Replacements in a minibinder against molybdenum cofactor cytidylyltransferase

The site on this Enterobacterales molybdenum cofactor cytidylyltransferase posed a problem of mixed chemistry. A strand and its neighbouring helices placed nonpolar side chains among charged ones, so a binder had to cover the former without stranding the latter away from water. All structures and binding outcomes here were predictions from modelled interfaces, not measurements.

Target sequence: MKQIDCIITAAGLSSRMGQWKMMLPWQGGTILDASIKNALQFCSRIILVTGFRGEALRQRYGGHPQITLVHNAEYQQGLFSSVRAGARRVTSEHCFITHGDLPCLHPAIFRTLWPLRDAGAILPQYQGTPGHPILVASAHLQRLLRQSHAASVRKLLLSDRHRFLEMNYPEIIFDIDTPADFIRLGEKQASRSG

Starting binder: MRRRIVFSLRLPRDFRNARVRVFTMPLDDEELFVVALTERNGDPPSERIFQSTDPEQLAQAMRRFLKRQGIDDARLLDFILRALDRLRRR

Here is the predicted structure of the unmutated complex.
Amino acid sequence: MKQIDCIITAAGLSSRMGQWKMMLPWQGGTILDASIKNALQFCSRIILVTGFRGEALRQRYGGHPQITLVHNAEYQQGLFSSVRAGARRVTSEHCFITHGDLPCLHPAIFRTLWPLRDAGAILPQYQGTPGHPILVASAHLQRLLRQSHAASVRKLLLSDRHRFLEMNYPEIIFDIDTPADFIRLGEKQASRSG
Amino acid sequence: MRRRIVFSLRLPRDFRNARVRVFTMPLDDEELFVVALTERNGDPPSERIFQSTDPEQLAQAMRRFLKRQGIDDARLLDFILRALDRLRRR
């Protein structure tokens, strides 16, 4: 019954998709539903950071006992501001950071990262390509975010104590950004879904 | 069960005393093979971890990584492969 927070950002505009990708239909729900469901198979609480069209997400998720909604009014400043907003609500000793557009992060991925937790950050990679979720000591994350001048959360974490984890899970780098990605998502899951 | 074996090699010049550790740790009902490479020539220092429940896949990942880095150090790769083989056999 260990408390494990996962920050999921869902604040962006989806410009390259032509429509709001968080609500694209997937497996009887949405892309974001899948991202949340996967994380909750390991994590005890989701800190869901909203921005663009946040009211719609509040209506969909506001009643869920394991989801804490955080509105980021500064979402247009980018992912860094959204992670900062979510991090303020973290209460677990370690937390995961991921995004709502990674619907294939099955629980074995979280389970593989978890035993390696330390006082810093663990950044997963697939064949050298950076992926998610990132695992980080919450105090470490919160301290670094107070410094607030890095170009990205990743660059901020790399500026201090960190480790890379090479994982043989291509799912950690498969985000849905274009219609072609959504087609590939259907192909990856079709045989398992029936 | 409680015995922890760690094979370690320090790299003198290519990684400015970088350290390679090879060991196992539990993952559910399986054993996870781990290669941890610590590079000390940066500030902050960084560690890169490779892992698999299949030591052959881990060996292949290490070959690919060393090739990408331009590291042609037969002693390092041989050390890693021998350590993985010894861990697998116990």

The binder had 90 residues, so every position above 100 below belongs to the target. Its fourth strand paired with target residues F164 and E166, while its second strand faced a target helix. Each mutant was made from and compared with the working design, the best so far.

With E47D, binding was expected to decrease, and the complex could not be modelled reliably. Binder E47, in the fourth strand, had formed a salt bridge with target R163 and a backbone hydrogen bond with F164. Aspartate kept the charge, but its shorter reach and poor fit to strands may have disturbed the pairing.

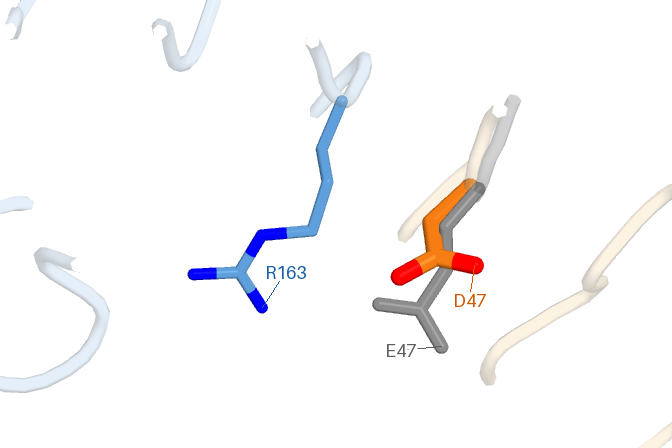
E47D beside target R163, with the old side chain gray, the new one orange and the target blue. The close-ups each come from a single predicted structure, whose polar contacts are dashed; a bond that most other predictions lack is treated as absent in the text.

S46N and Q51Y together lowered the predicted affinity and left the binding geometry uncertain. At either end of the pairing strand, S46 had rested against target H162, and Q51 against T112 and L165. Both new side chains were larger, so crowding was plausible at either position.

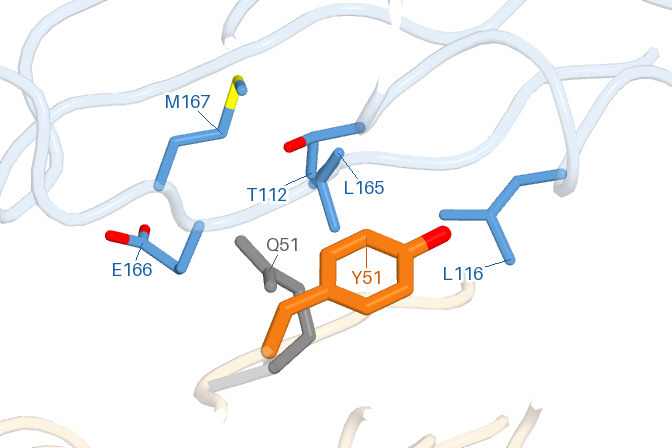
Q51Y, overlaid on the earlier pose, near target T112, L165 and E166.

Predicted affinity after P44L and R48V was reduced, with no dependable placement of the binder. Loop residue P44 had touched target S159 and D160, while R48 had lain on F164 and made polar contacts with Q125 and E166. Valine may have been too short to cover F164, although the loop replacement could also have been responsible.

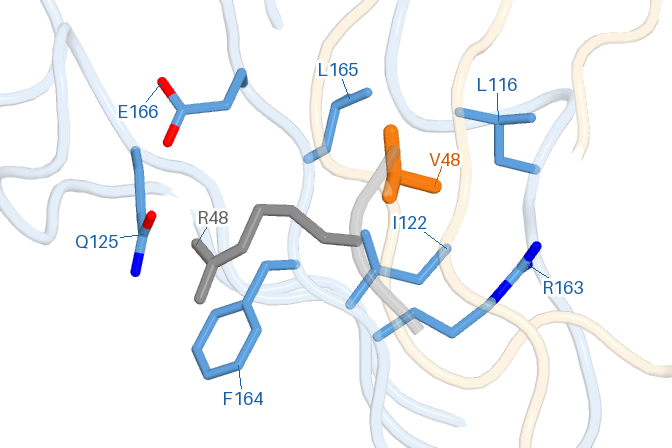
R48V, overlaid on the earlier pose, near target Q125, F164 and E166.

I49D weakened predicted binding, and no convincing complex emerged. I49 had packed against target L116, R163 and L165 while its backbone bonded to F164 and E166. A carboxylate was probably costly to bury in this largely nonpolar spot.

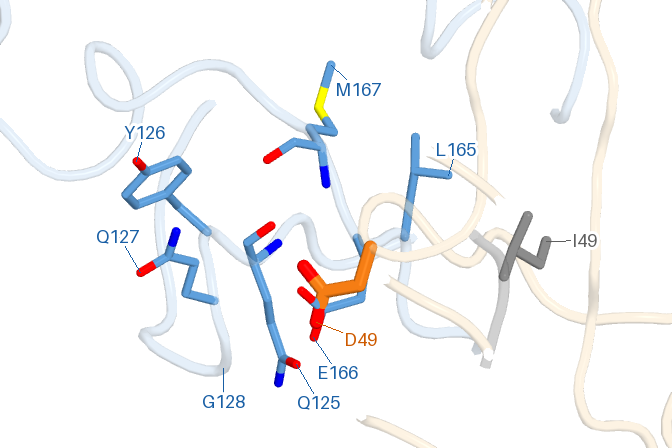
I49D, overlaid on the earlier pose, with target L165, E166 and M167.

The model indicated that M25A, D28Y and Q51G weakened the interface, and it settled on no clear arrangement. M25 had covered target P115 and L116, D28 had paired with R111, and Q51 had touched T112 and L165. The mutant removed packing surface and a charge at once, so the loss could not be traced to one replacement.

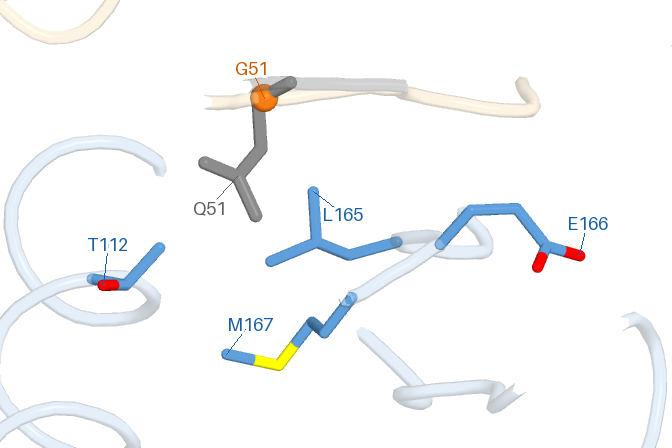
Q51G near target T112 and L165.

With I49L, binding was expected to increase, and this mutant became the working design. Leucine kept the contacts with target L116, R163 and L165 and both backbone bonds. Since the partners were unchanged, its different branching presumably fitted the same space better.

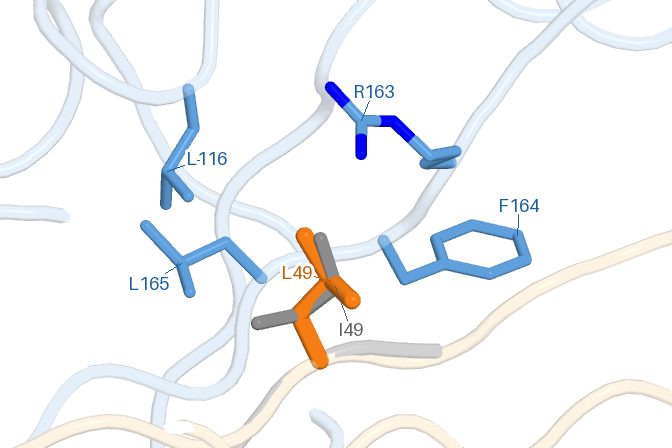
I49L among target L116, R163, F164 and L165.

D28E, F50E and R68T sharply decreased the predicted affinity, and the binder could not be placed with confidence. D28 had paired with target R111, F50 had lain against E166, and R68, in the binder's helix, had touched Q127. Repulsion between the new E50 and target E166 was one possible cause among the three changes.

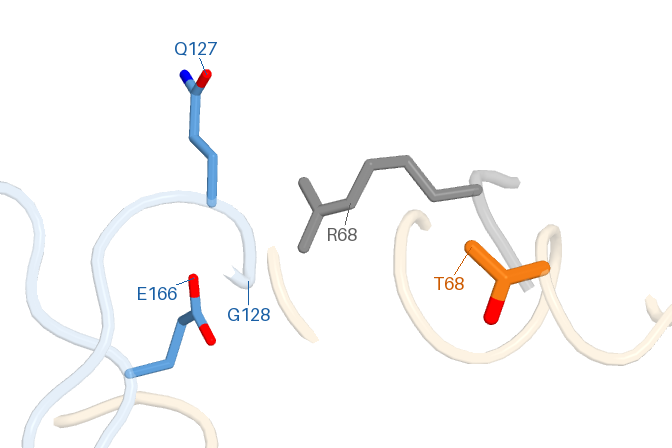
R68T, overlaid on the earlier pose, near target Q127, G128 and E166.

Predicted affinity after A36H and R48Y was reduced. Y48 kept the packing on target F164 but lacked the arginine's hydrogen bond to Q125. Position 36, in the third strand, had made no stable contact, but histidine there reached target R163, and the salt bridge from binder E47 to R163 disappeared. The histidine may have intruded on that arginine.

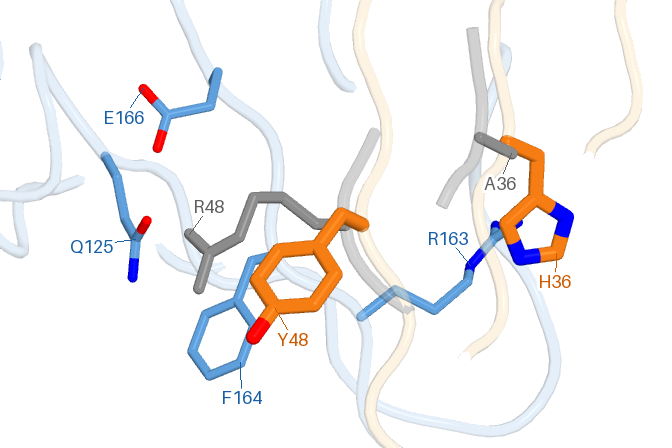
R48Y and A36H with target Q125, R163, F164 and E166.

M1L left predicted binding about where it was and was not retained. Neither side chain at the binder's N terminus engaged the target. Binder Q51 lost its contact with target L165, at no evident cost.

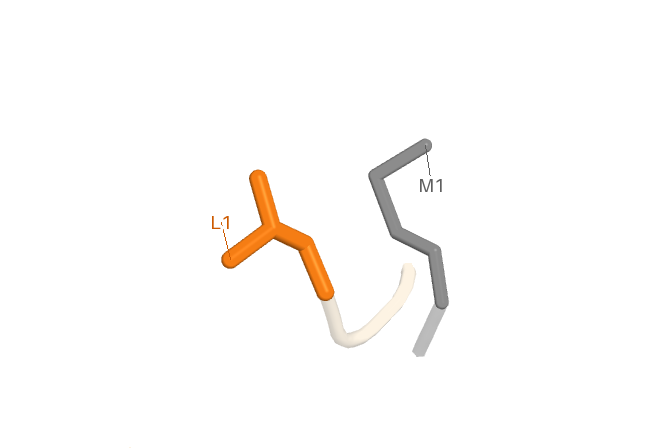
M1L, with no target residue close enough to be drawn.

In the model, R48E and L49A weakened the interface severely, leaving no trustworthy pose. Alanine gave up most of the side chain that had met target L116, R163 and L165. Glutamate replaced the arginine that had contacted Q125 and F164, putting a negative charge near E166. Either could have undermined the strand pairing.

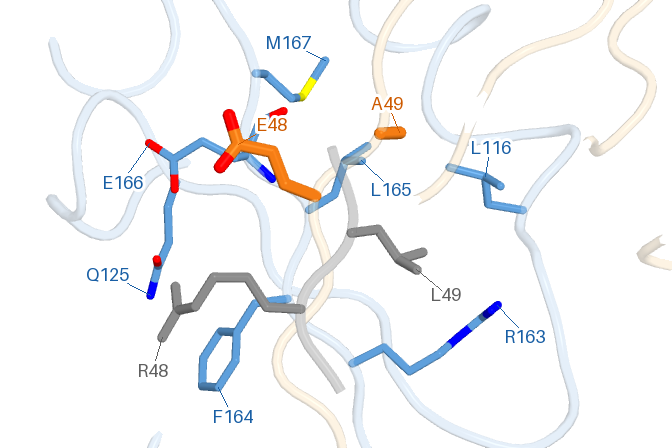
L49A and R48E, overlaid on the earlier pose, near target L116, F164, L165 and E166.

With P44G and Q51I, binding was expected to stay roughly level, so the working design stood. Glycine lost the proline's contacts with target S159 and D160, while isoleucine met T112 and L165 as glutamine had. Either both replacements mattered little or their effects offset each other.

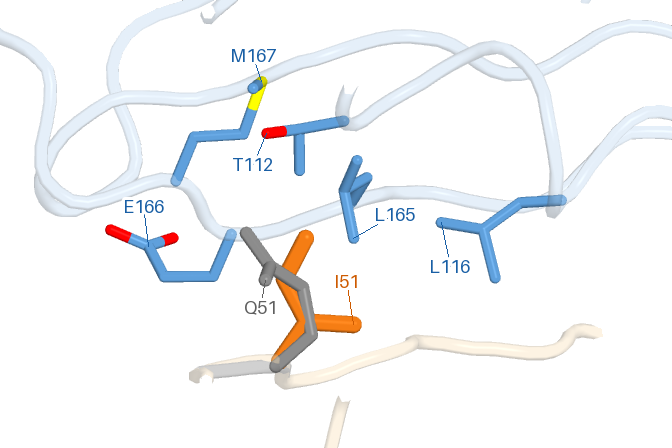
Q51I near target T112, L116 and L165.

E30R and Q51I increased the predicted affinity, and both were carried forward. I51 packed on target L165 but no longer on T112, and position 30, in the third strand, made no steady contact before or after. Isoleucine suits both a strand and a leucine neighbour, but the contacts did not explain the gain, and the charge reversal may have contributed.

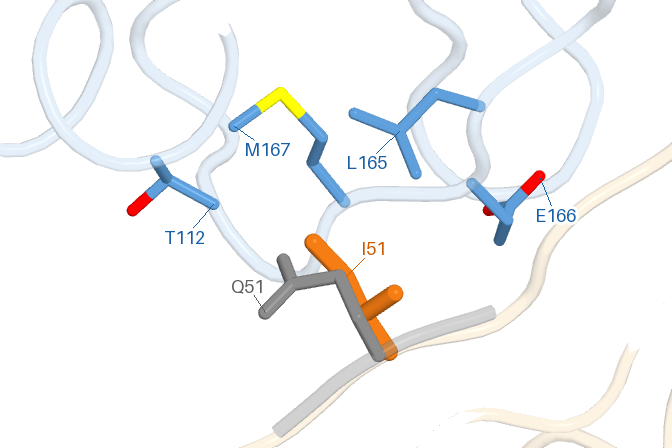
Q51I with target T112, L165 and E166.

Predicted affinity after A36H and F50V was greatly reduced, and the docking became unreliable. A36 had not engaged the target, whereas F50 had packed against E166. Lost aromatic surface, added bulk near target R163, or both could have accounted for this.

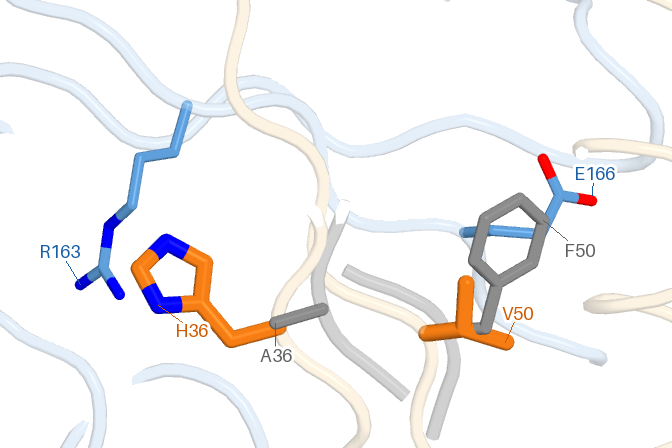
F50V and A36H with target R163 and E166.

L32E, E47T and Q57S boosted predicted binding, and all three entered the working design. T47 gave up the salt bridge to target R163 but kept the packing there and the backbone bond to F164. Position 32 stayed out of contact, S57 dropped a marginal contact with target N168, and binder L27 gained one with T112. The salt bridge was thus dispensable in this setting. Threonine favors strands, which might explain the contrast with aspartate, although its effect was not isolated.

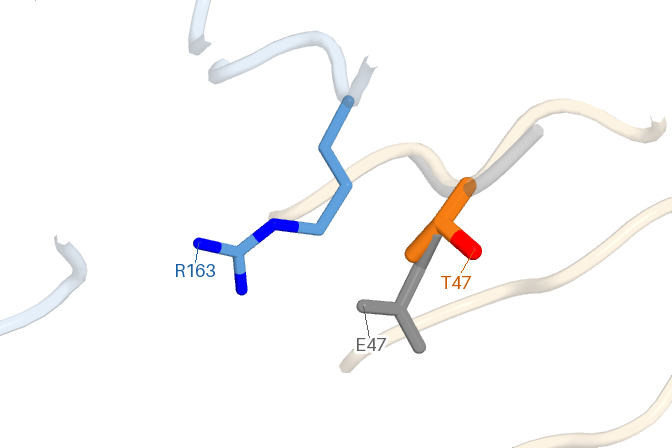
E47T beside target R163.

According to the model, R48N and L49R greatly weakened the interface, and no credible bound position was found. R48 had contacted target Q125 and F164, and L49 had packed on R163 and L165. Arginine at 49 probably brought like charges together in a place suited to hydrocarbon, while asparagine offered F164 little cover.

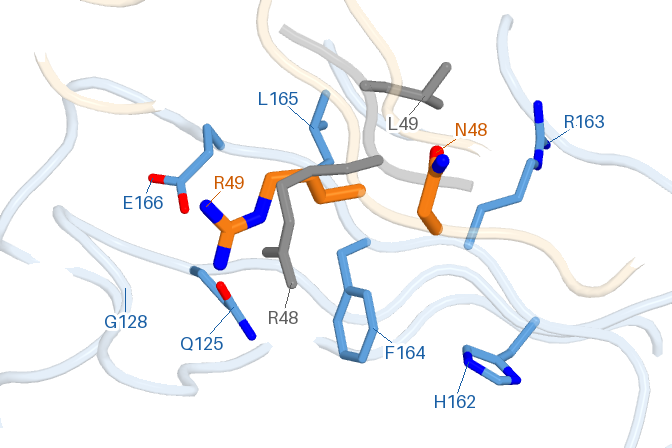
L49R and R48N, overlaid on the earlier pose, near target R163, F164 and L165.

With L27I and R48Y, binding was expected to increase, and both were retained. In the second strand, I27 touched target T112 and P115 where leucine had touched R111 and T112. Y48 again packed on F164 without bonding to Q125. Binder S46 gained a hydrogen bond to H162 and contact with F164, and binder R68 gained contact with Q127. Credit could not be divided, but tyrosine's acceptability here cast suspicion on A36H in their earlier pairing.

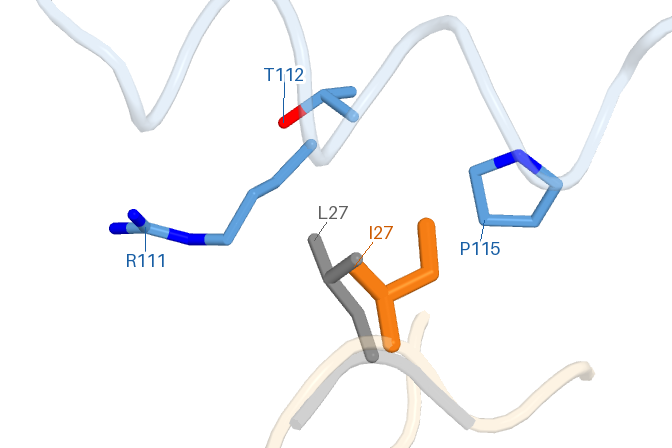
L27I beside target R111, T112 and P115.

R68K did not appreciably alter the predicted affinity, and arginine was kept. R68 had packed on target Q127 and formed a salt bridge with E166, whereas lysine hydrogen bonded to the backbone of Q127. One polar interaction apparently compensated for the other.

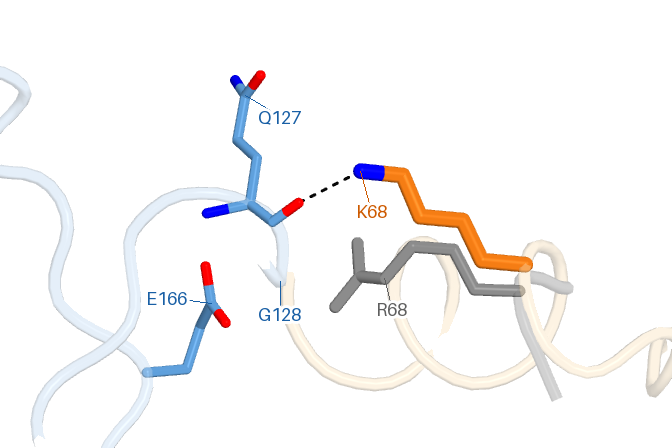
R68K near target Q127, G128 and E166.

Predicted affinity after A36H and R63A was greatly reduced. H36 only grazed target R163, and helix position 63 made no steady contact in either form, so the contacts did not account for the loss. Every mutant containing A36H had fared worse, although it was never tested alone.

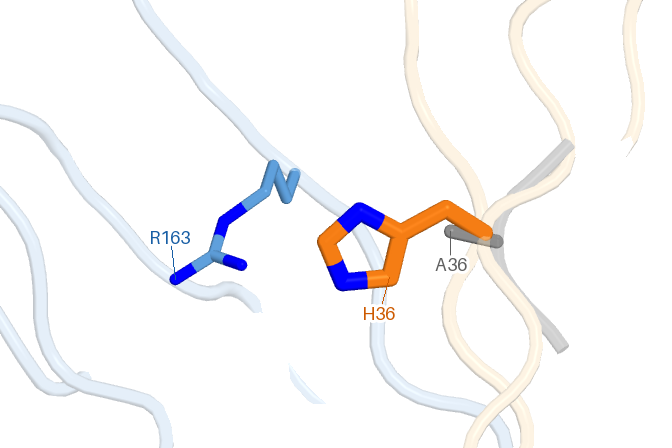
A36H near target R163.

The best design overall carried L27I, E30R, L32E, E47T, R48Y, L49L in place of the original isoleucine, Q51I and Q57S. It was predicted to bind far better than the starting binder, with a confidently modelled interface.

Final binder: MRRRIVFSLRLPRDFRNARVRVFTMPIDDREEFVVALTERNGDPPSTYLFISTDPESLAQAMRRFLKRQGIDDARLLDFILRALDRLRRR

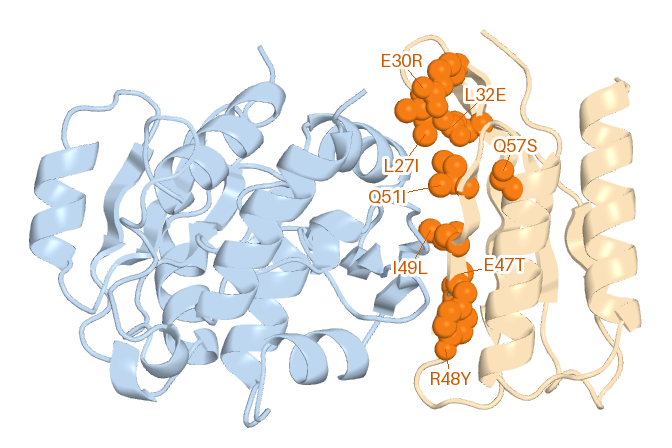
The final complex, with the target pale blue, the binder pale orange and side chains that differ from the start shown as orange spheres.

Overall, the predictions favored a binder strand paired with target F164 and E166 through the backbone at positions 47 and 49. The clearest preference was for a nonpolar side chain at 49 against target R163 and L165, with leucine ahead of isoleucine. Less directly, they favored a strand-compatible residue such as threonine at 47, a large side chain such as tyrosine at 48 over F164, phenylalanine at 50 against E166, and isoleucine at 51 by L165. Around this strand, the best design used nonpolar M25 and I27 on the target helix, acidic D28 against R111, small polar S46 at H162, and a basic residue at 68 near Q127. The predictions argued against aspartate at 47 or 49. From combined mutants only, they also disfavored arginine or alanine at 49, smaller residues at 48 or 50, tyrosine or glycine at 51, and histidine at 36.